The target was a putative methyltransferase protein from bacteria.

Target sequence: MPHSHDRQAGADNTYAAVFDAVRRIPAGRVTTYGRIARLIGRPRAARQVGYAMHRCPSGLPWHRVINAQGRISLPAASTAALAQRRRLEEEGVVFIGGKVDLDRFGWPDRD

Starting minibinder sequence: QSVAEAVERFQISYDFMRRSLGQLPNYKDDPEILALIREFRRLIQELKRTGDRALIPRLAALKERIMDKLHMALMADEAAAAQ

This is the structural model for those sequences.
């Protein structure tokens, strides 16, 4: 069953805004749940962004979204976490000690 | 998508459900939500064991039910914190 038409008006608006923001993340860059929340005008909604990401349509670059510590949110050493890291590395993102330098690779650019 | 890829995606969802529920102090012991998450895990294990692709839409539907309940719990928790 696809993520489709069983939506509340408010949640629908937030999810659509989150998905639009995710679509805009460039290859070779990453963002965080908090940065997405700020970008969509909902700066205190980072947890809701996380919920939306777990309902993200296929084909969006959700792999470019990581946590505020610069780490992949998936369980460490899981197949999915390793695959996400590999996809980001193929796009030019550098991990040092399992962390991405958000000043260098973060999107949108500061300010 | 392969059965193995589907199992991986549902396992990611399961891990998220557990983390999210654990961060909702008024709901972490909710027996209905816990029972749904337990059934979700059971169906993932069955899909992995049998390769029965008919379980994929069942898991997807159950995922949406659980995510709706967690979303509503999150909204209620945030509304209470704002007062």
């Amino acid at each position: 069953m696809p993520h489709s038409h069983d939506r509340q008006a408010g949640a629908d608006n937030t999810y659509a805004a989150v998905f639009d923001a995710v679509r805009r993340i460039p290859a070779g860059r990453v963002t965080t749940y908090g940065r997405i929340a700020r970008l969509i005008g909902r700066p205190r909604a980072a947890r809701q962004v996380g919920y939306a990401m777990h309902r993200c349509p296929s084909g969006l670059p959700w792999h470019r979204v990581i946590n505020a510590q610069g780490r992949i949110s998936l369980p460490a050493a899981s197949t999915a976490a390793l695959a996400q890291r590999r996809r980001l590395e193929e796009e030019g993102v550098v991990f040092i000690g399992g962390k991405v330098d958000l000043d260098r690779f973060g999107w949108p650019d500061r300010d | 998508q392969s059965v193995a890829e589907a199992v991986e995606r549902f396992q990611i969802s399961y891990d998220f459900m557990r983390r999210s529920l654990g961060q909702l102090p008024n709901y972490k012991d909710d027996p209905e939500i816990l029972a749904l998450i337990r059934e979700f895990r059971r169906l993932i294990q069955e899909l992995k064991r049998t390769g029965d692709r008919a379980l994929i839409p069942r898991l997807a539907a159950l995922k949406e039910r659980i995510m709706d309940k967690l979303h509503m719990a999150l909204m209620a928790d945030e509304a209470a914190a704002a007062q």

Every structure and binding outcome described here came from calculation, and none was measured in an experiment.

Round 1 made the changes F16L/P57A. Phe16, in the binder's first helix, had rested against target Gly50, Tyr51 and His54, while Pro57, in the third helix, had no lasting target contact. The variant underperformed the starting design by a wide margin in silico and was dropped. It could not be placed reliably on the target. Leucine may have been a poor substitute for a broad aromatic ring, although an effect of replacing the proline could not be excluded.

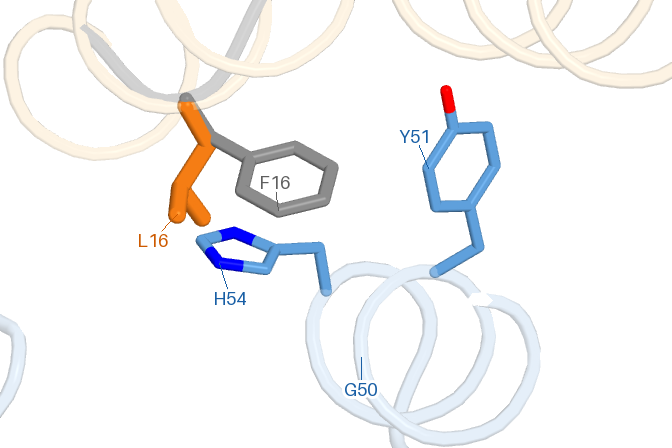
F16L laid onto the earlier pose, with the old side chain gray, the new one orange, and target Gly50, Tyr51 and His54 blue. Here and below, any dashes link polar atoms that lie close in one sampled model; the text goes by what most predictions agree on, which may be fewer bonds.

Round 2 tried F16I/L74M, again replacing the ring beside target Tyr51 and His54. Binder Leu74, in the third helix, had touched target Arg47, Gln48 and Tyr51. The predicted effect was strongly negative, so the starting design stayed. No dependable binding position emerged. Isoleucine, like leucine, is hydrophobic but lacks a flat face, which hinted that shape mattered at position 16, though the methionine may also have contributed.

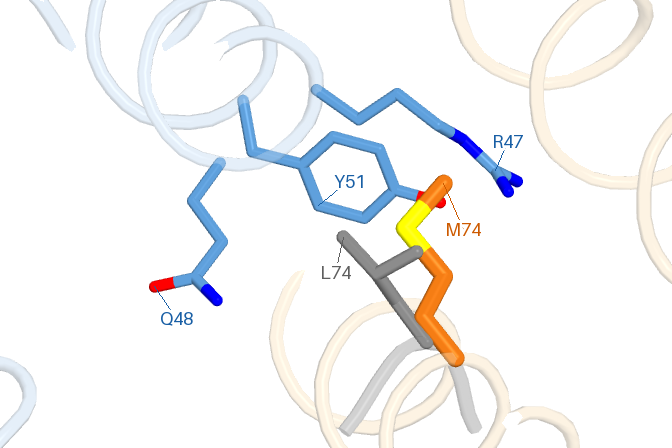
L74M laid onto the earlier pose, beside target Arg47, Gln48 and Tyr51.

In round 3, F16H/H71F altered the same phenylalanine along with His71, a third-helix residue that had hydrogen-bonded to target Tyr15 and leaned on both it and Tyr51. The calculation disfavored the pair, which was discarded. The binder's placement was uncertain. Plausibly, histidine was too small or polar for position 16, or phenylalanine was unsuitable at 71 because its side chain cannot make that hydrogen bond.

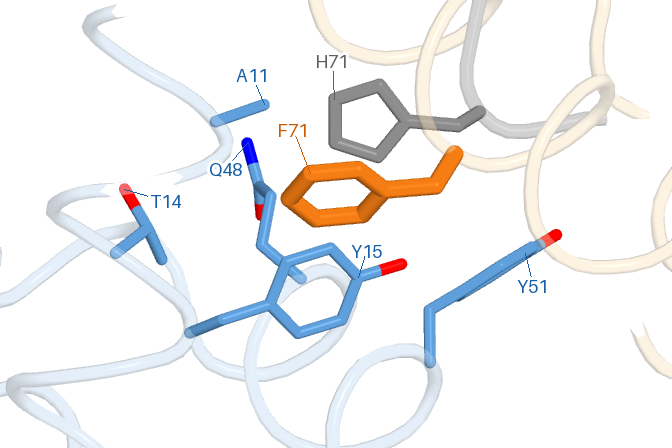
H71F among target Ala11, Thr14, Tyr15, Gln48 and Tyr51.

Round 4 introduced K48A in the binder's second helix, where the lysine had made no consistent contact with the target. This variant outperformed the starting design in silico and became the best design so far. Ala48 made no consistent contact either, so the interface did not explain the gain. Alanine's preference for helices offered one possible reason.

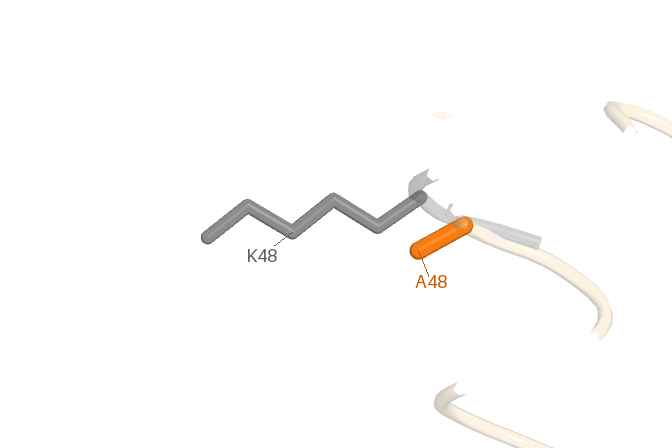
K48A, with no target residue near enough to be drawn.

Round 5 applied E64R/D68Y to two acids a turn apart on the third helix, both of which had formed salt bridges with target Arg55. The changes were heavily disfavored by the calculation and were not kept. The model found no convincing arrangement for the complex. Removing both negative partners of an arginine, and putting a positive charge beside it, probably turned attraction into repulsion.

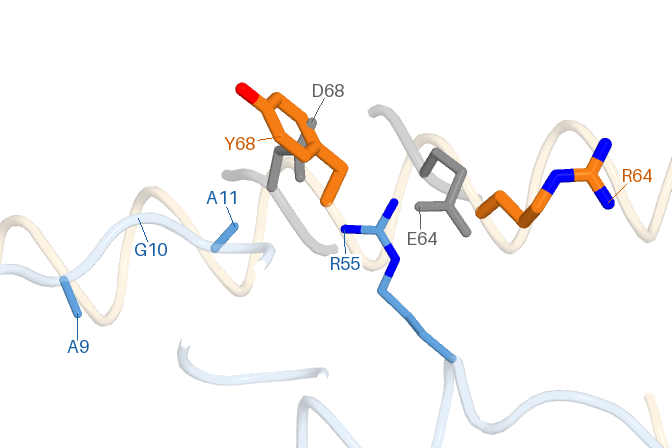
E64R/D68Y near target Ala9, Gly10, Ala11 and Arg55.

The changes in round 6 were P25K/M67A. Pro25 lay in a binder loop without a regular target partner, and Met67, in the third helix, had lain against target Tyr51 and Arg55. The predicted effect was roughly neutral, and neither change was retained. Ala67 touched only Arg55, and the binder shifted. Its Gln11, Ile12 and Asp15 gained contacts with target Thr79, Trp62 and Ser78, respectively, while its Glu8 left Thr79 and Ala80 and its Phe16 left Gly50. These gains and losses may have canceled out.

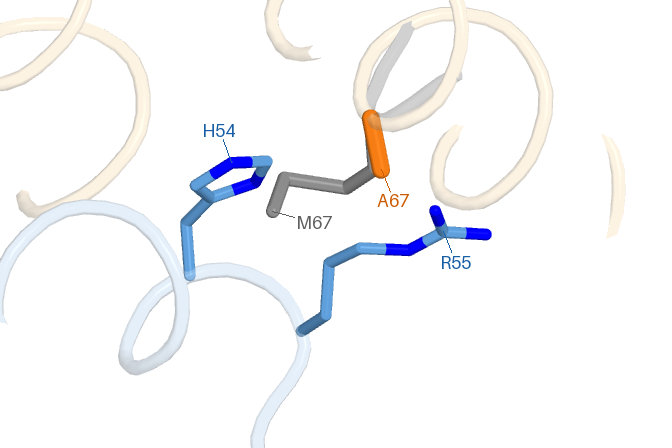
M67A beside target His54 and Arg55, with the old binder laid onto the new pose.

Round 7 put two tyrosines into the third helix with K63Y/E64Y. Lys63 had hydrogen-bonded to the backbone of target His54, and Glu64 had paired with target Arg55. In silico, the variant greatly underperformed the best design so far and was set aside. It had no trustworthy pose. As in round 5, losing the Glu64 charge was a likely cause, though the lost lysine and the added bulk were also candidates.

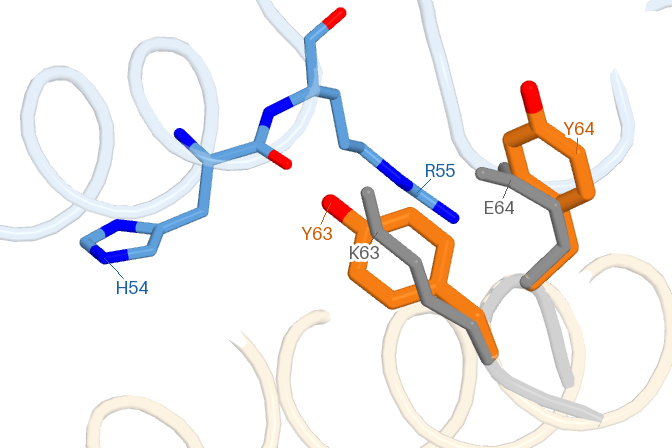
K63Y/E64Y laid onto the earlier pose, next to target His54 and Arg55.

Round 8 combined R19L/M67N. Arg19, in the first helix, had lacked a stable target contact, whereas Met67 had touched target Tyr51 and Arg55. The calculation favored this pair, and both changes joined K48A. Leu19 settled against target His54 and Leu74, and Asn67 stayed on Arg55. The binder shifted much as in round 6, but this time its Glu8 traded target Thr79 and Ala80 for a salt bridge with Arg86. Since shortening residue 67 had brought no gain in that round, the new hydrophobic contact was an appealing explanation, but it was not tested alone.

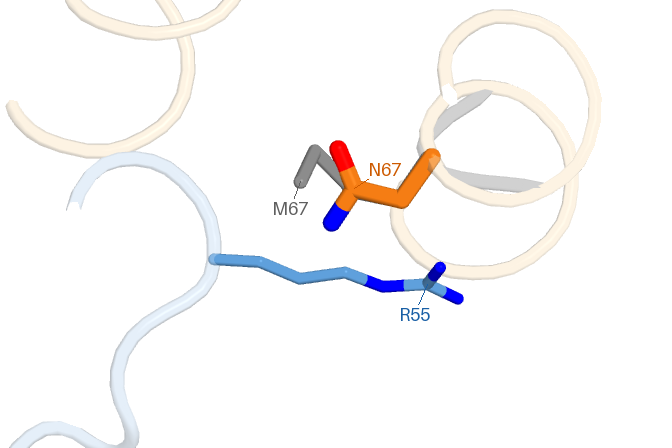
M67N beside target Arg55, with the old binder laid onto the new pose.

Round 9 tested D15A/L19F in the first helix. Asp15 had sat against target Ser78 and Ala80 and hydrogen-bonded to the backbone of Thr79 and Ala80, while Leu19 had touched target His54 and Leu74. A large negative effect was predicted, and the pair was rejected. The complex could not be modeled with confidence. Aspartate is well suited to accepting hydrogen bonds from exposed backbone amides at the start of a helix, a role alanine could not have filled. The larger ring at 19 was another possible cause.

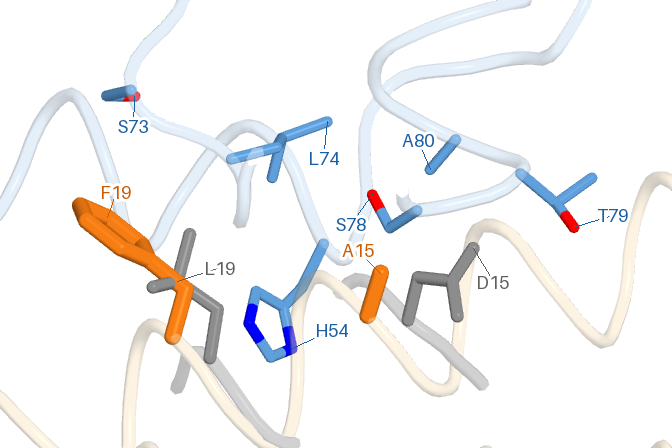
D15A/L19F with target His54, Ser73, Leu74, Ser78, Thr79 and Ala80.

In round 10, N67P/L74H replaced third-helix residues that had touched target Arg55 and Tyr51, respectively. The variant underperformed severely in silico and went no further. No reliable pose was found. Proline within a helix breaks backbone hydrogen bonding and may have distorted the segment facing Arg55, while histidine made position 74 more polar.

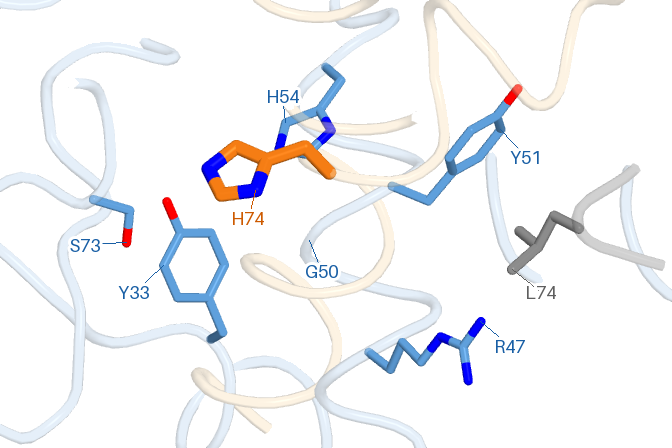
L74H laid onto the earlier pose, with target residues including Arg47, Tyr51 and His54.

Round 11 brought L19F/D77E. Leu19 had contacted target His54 and Leu74, and Asp77, in the third helix, had formed a salt bridge with target Arg47. The calculation showed no clear preference, so the best design so far stood. Phe19 lay against target Ser73 and Leu74, and Glu77 preserved the bridge, while binder Glu78 exchanged its own bridge to Arg47 for a hydrogen bond with target Gln48. The apparent tolerance of Phe19 pointed to D15A as the likelier problem in round 9.

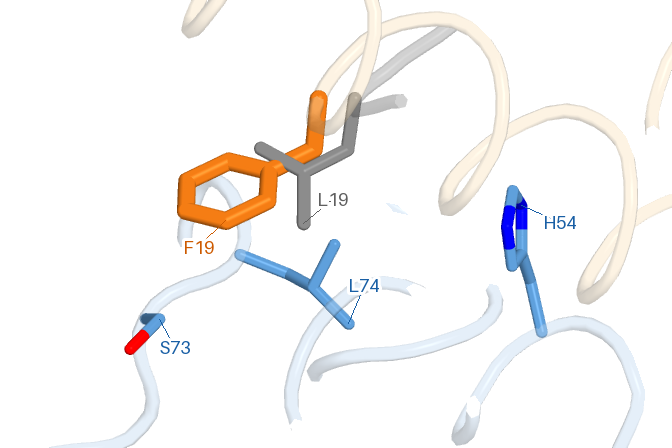
L19F beside target His54, Ser73 and Leu74.

Round 12 made the changes E8D/D77T at opposite ends of the interface, where Glu8 had paired with target Arg86 and Asp77 with target Arg47. The calculation strongly disfavored the variant, and it was abandoned. Its position on the target was unresolved. The shorter acid may have failed to reach Arg86, and threonine had no charge to offer Arg47, but the two effects could not be separated.

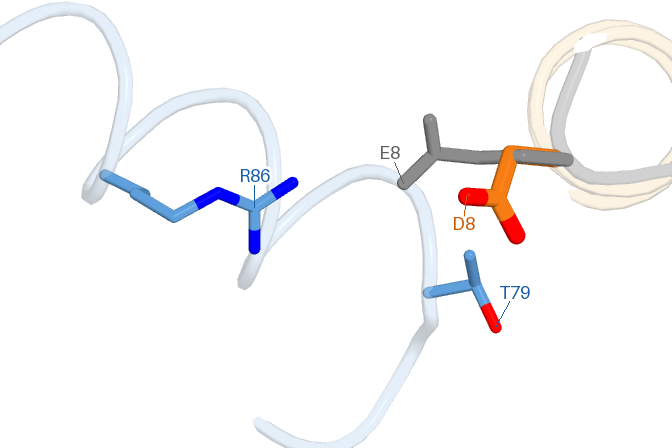
E8D near target Thr79 and Arg86.

With D15Q/N67Q, round 13 lengthened two binder side chains. Asp15 had held the backbone of target Thr79 and Ala80, and Asn67 had rested on target Arg55. The predicted effect was sharply negative, and neither glutamine was kept. No credible pose resulted. Longer and uncharged, glutamine probably could not reproduce the fit of Asp15, although the change at 67 may have added to the loss.

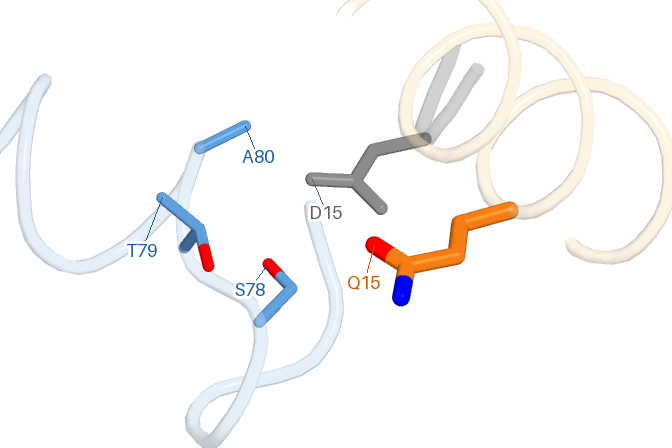
D15Q beside target Ser78, Thr79 and Ala80.

Round 14 used D15A/N67F at the same positions, which had faced the target's Ser78 to Ala80 stretch and Arg55. This variant also underperformed by a large margin in silico and was dropped. Phe67 spread across target Tyr15, Tyr51, His54 and Arg55, with a backbone hydrogen bond to Tyr51, but Ala15 only grazed target Leu74, Pro75 and Ala80. Binder Glu8 also lost its bridge to target Arg86, and binder Ser20 its hydrogen bond to target His54. Broader packing apparently did not make up for the missing polar interactions.

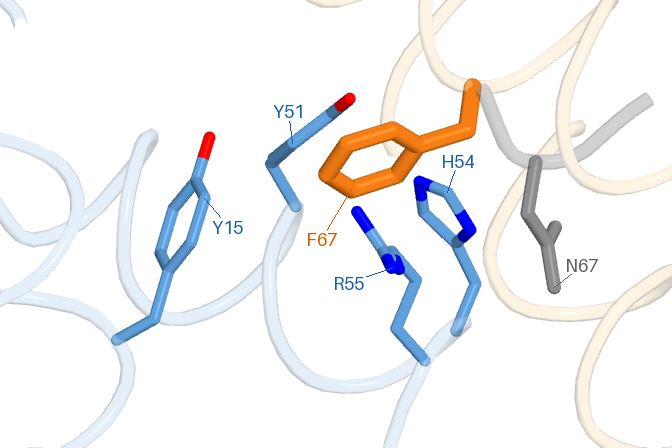
N67F among target Tyr15, Tyr51, His54 and Arg55.

Round 15 tried Q11S/L74Y. Gln11, in the first helix, had touched target Thr79, and binder Leu74 had touched target Tyr51. The predicted effect was positive, and both changes were carried forward. Ser11 remained against Thr79, Tyr74 reached target Gln48 as well as Tyr51, and binder Ser20 gained packing against target His54. A large aromatic side chain may have covered the surface around Tyr51 more fully, though the serine could have shared the credit.

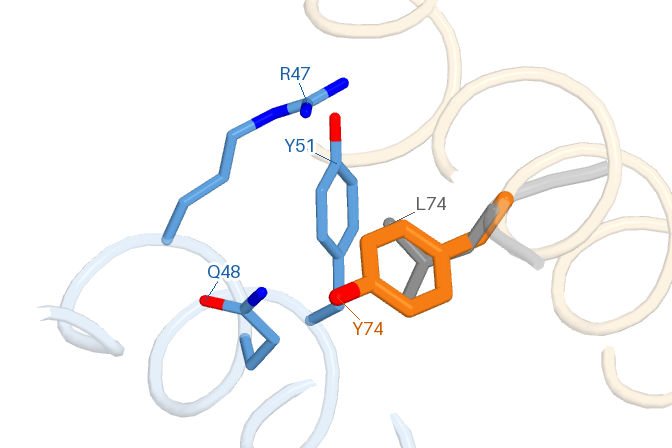
L74Y beside target Arg47, Gln48 and Tyr51.

In round 16, D15A/Y74H replaced the aspartate bonded to target Thr79 and Ala80 and the tyrosine lying on target Gln48 and Tyr51. The pair was strongly disfavored by the calculation and discarded. The model gave no secure placement. Every variant lacking Asp15 had now fared much worse, which implicated its hydrogen bonds, although each had carried a second change.

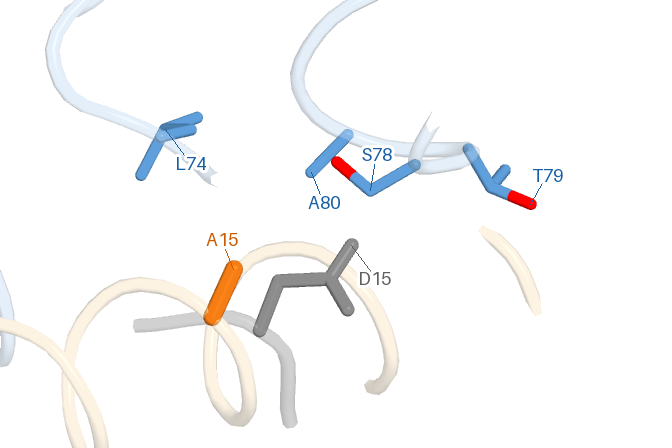
D15A with target Leu74, Ser78, Thr79 and Ala80.

Round 17 applied F16A/L19V to the first helix. Phe16 by then nestled among target His54, Trp62 and Leu74, and Leu19 leaned on that same leucine. In silico, the variant markedly underperformed the best design so far, which stayed in place. No well-defined complex was predicted. Shrinking two neighboring side chains probably left this largely hydrophobic patch poorly filled.

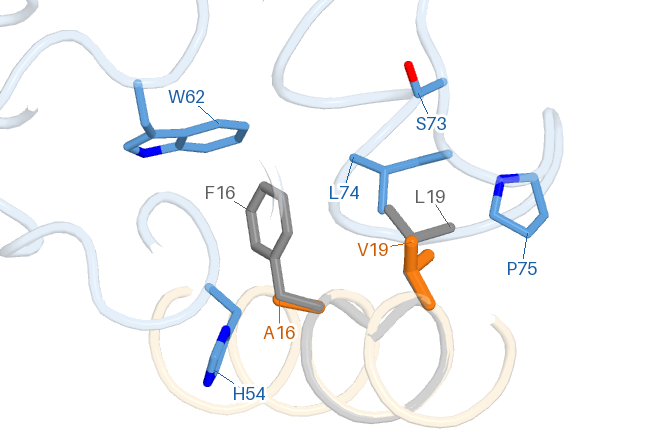
F16A/L19V laid onto the earlier pose, with target His54, Trp62, Ser73, Leu74 and Pro75.

Round 18 introduced R9E/H71D. Arg9, in the first helix, had only brushed target Ser58, while His71 had rested on target Tyr15 and hydrogen-bonded to it. The variant outperformed the best design so far in silico and replaced it. Glu9 remained peripheral, but Asp71 kept both interactions with Tyr15 and added a hydrogen bond to target His54 and a salt bridge with Arg55. Binder Phe16 gained contact with target Met53, and binder Asn67 with His54, from which Ser20 withdrew. Another acid beside Arg55 seemed the likeliest reason, though the charge reversal at 9 may also have suited this arginine-rich target.

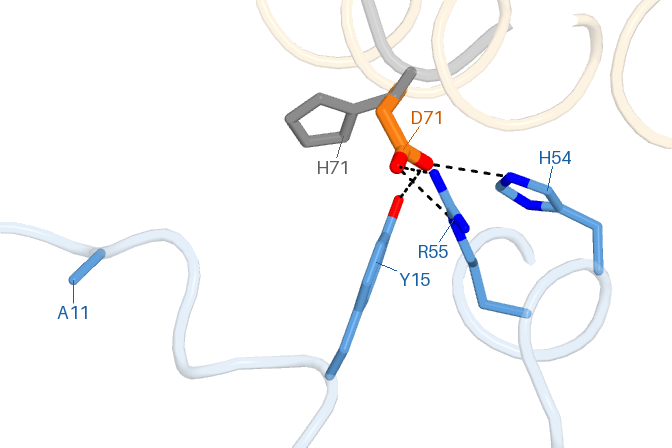
H71D among target Ala11, Tyr15, His54 and Arg55.

That variant was the best overall. It carried R9E/Q11S/R19L/K48A/M67N/H71D/L74Y, and the calculation favored it greatly over the start, with a confidently predicted interface.

Final sequence: QSVAEAVEEFSISYDFMRLSLGQLPNYKDDPEILALIREFRRLIQELARTGDRALIPRLAALKERINDKLDMAYMADEAAAAQ

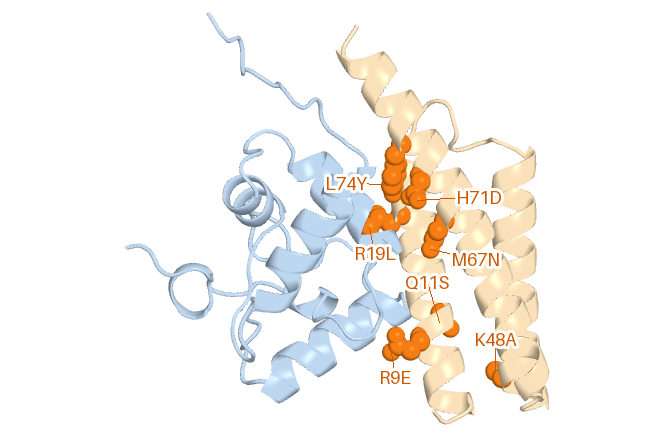
The whole final complex, with the target pale blue, the binder pale orange, and side chains that differ from the start as orange spheres.

Taken together, the predictions favored a binder that combined hydrophobic packing with well-placed acids. On the first helix, this meant an aromatic Phe16 against target Met53, His54, Trp62 and Leu74, flanked by Ile12 and a sizable hydrophobic residue at 19, either leucine or phenylalanine. It also meant a short acid, Asp15, at the backbone of target Thr79 and Ala80, and a longer one, Glu8, reaching target Arg86 and Arg87.

On the third helix, the predictions favored Glu64, Asp68 and Asp71 around target Arg55, acids at 77 and 78 facing target Arg47, a tyrosine at 74 on target Tyr51, and a compact residue such as asparagine at 67. Because nearly all changes came in pairs, these preferences remained inferences. By the calculation, the designs to avoid were those that replaced binder Asp15 or Phe16, removed the acidic partners of the target's arginines, or put proline in the middle of the third helix.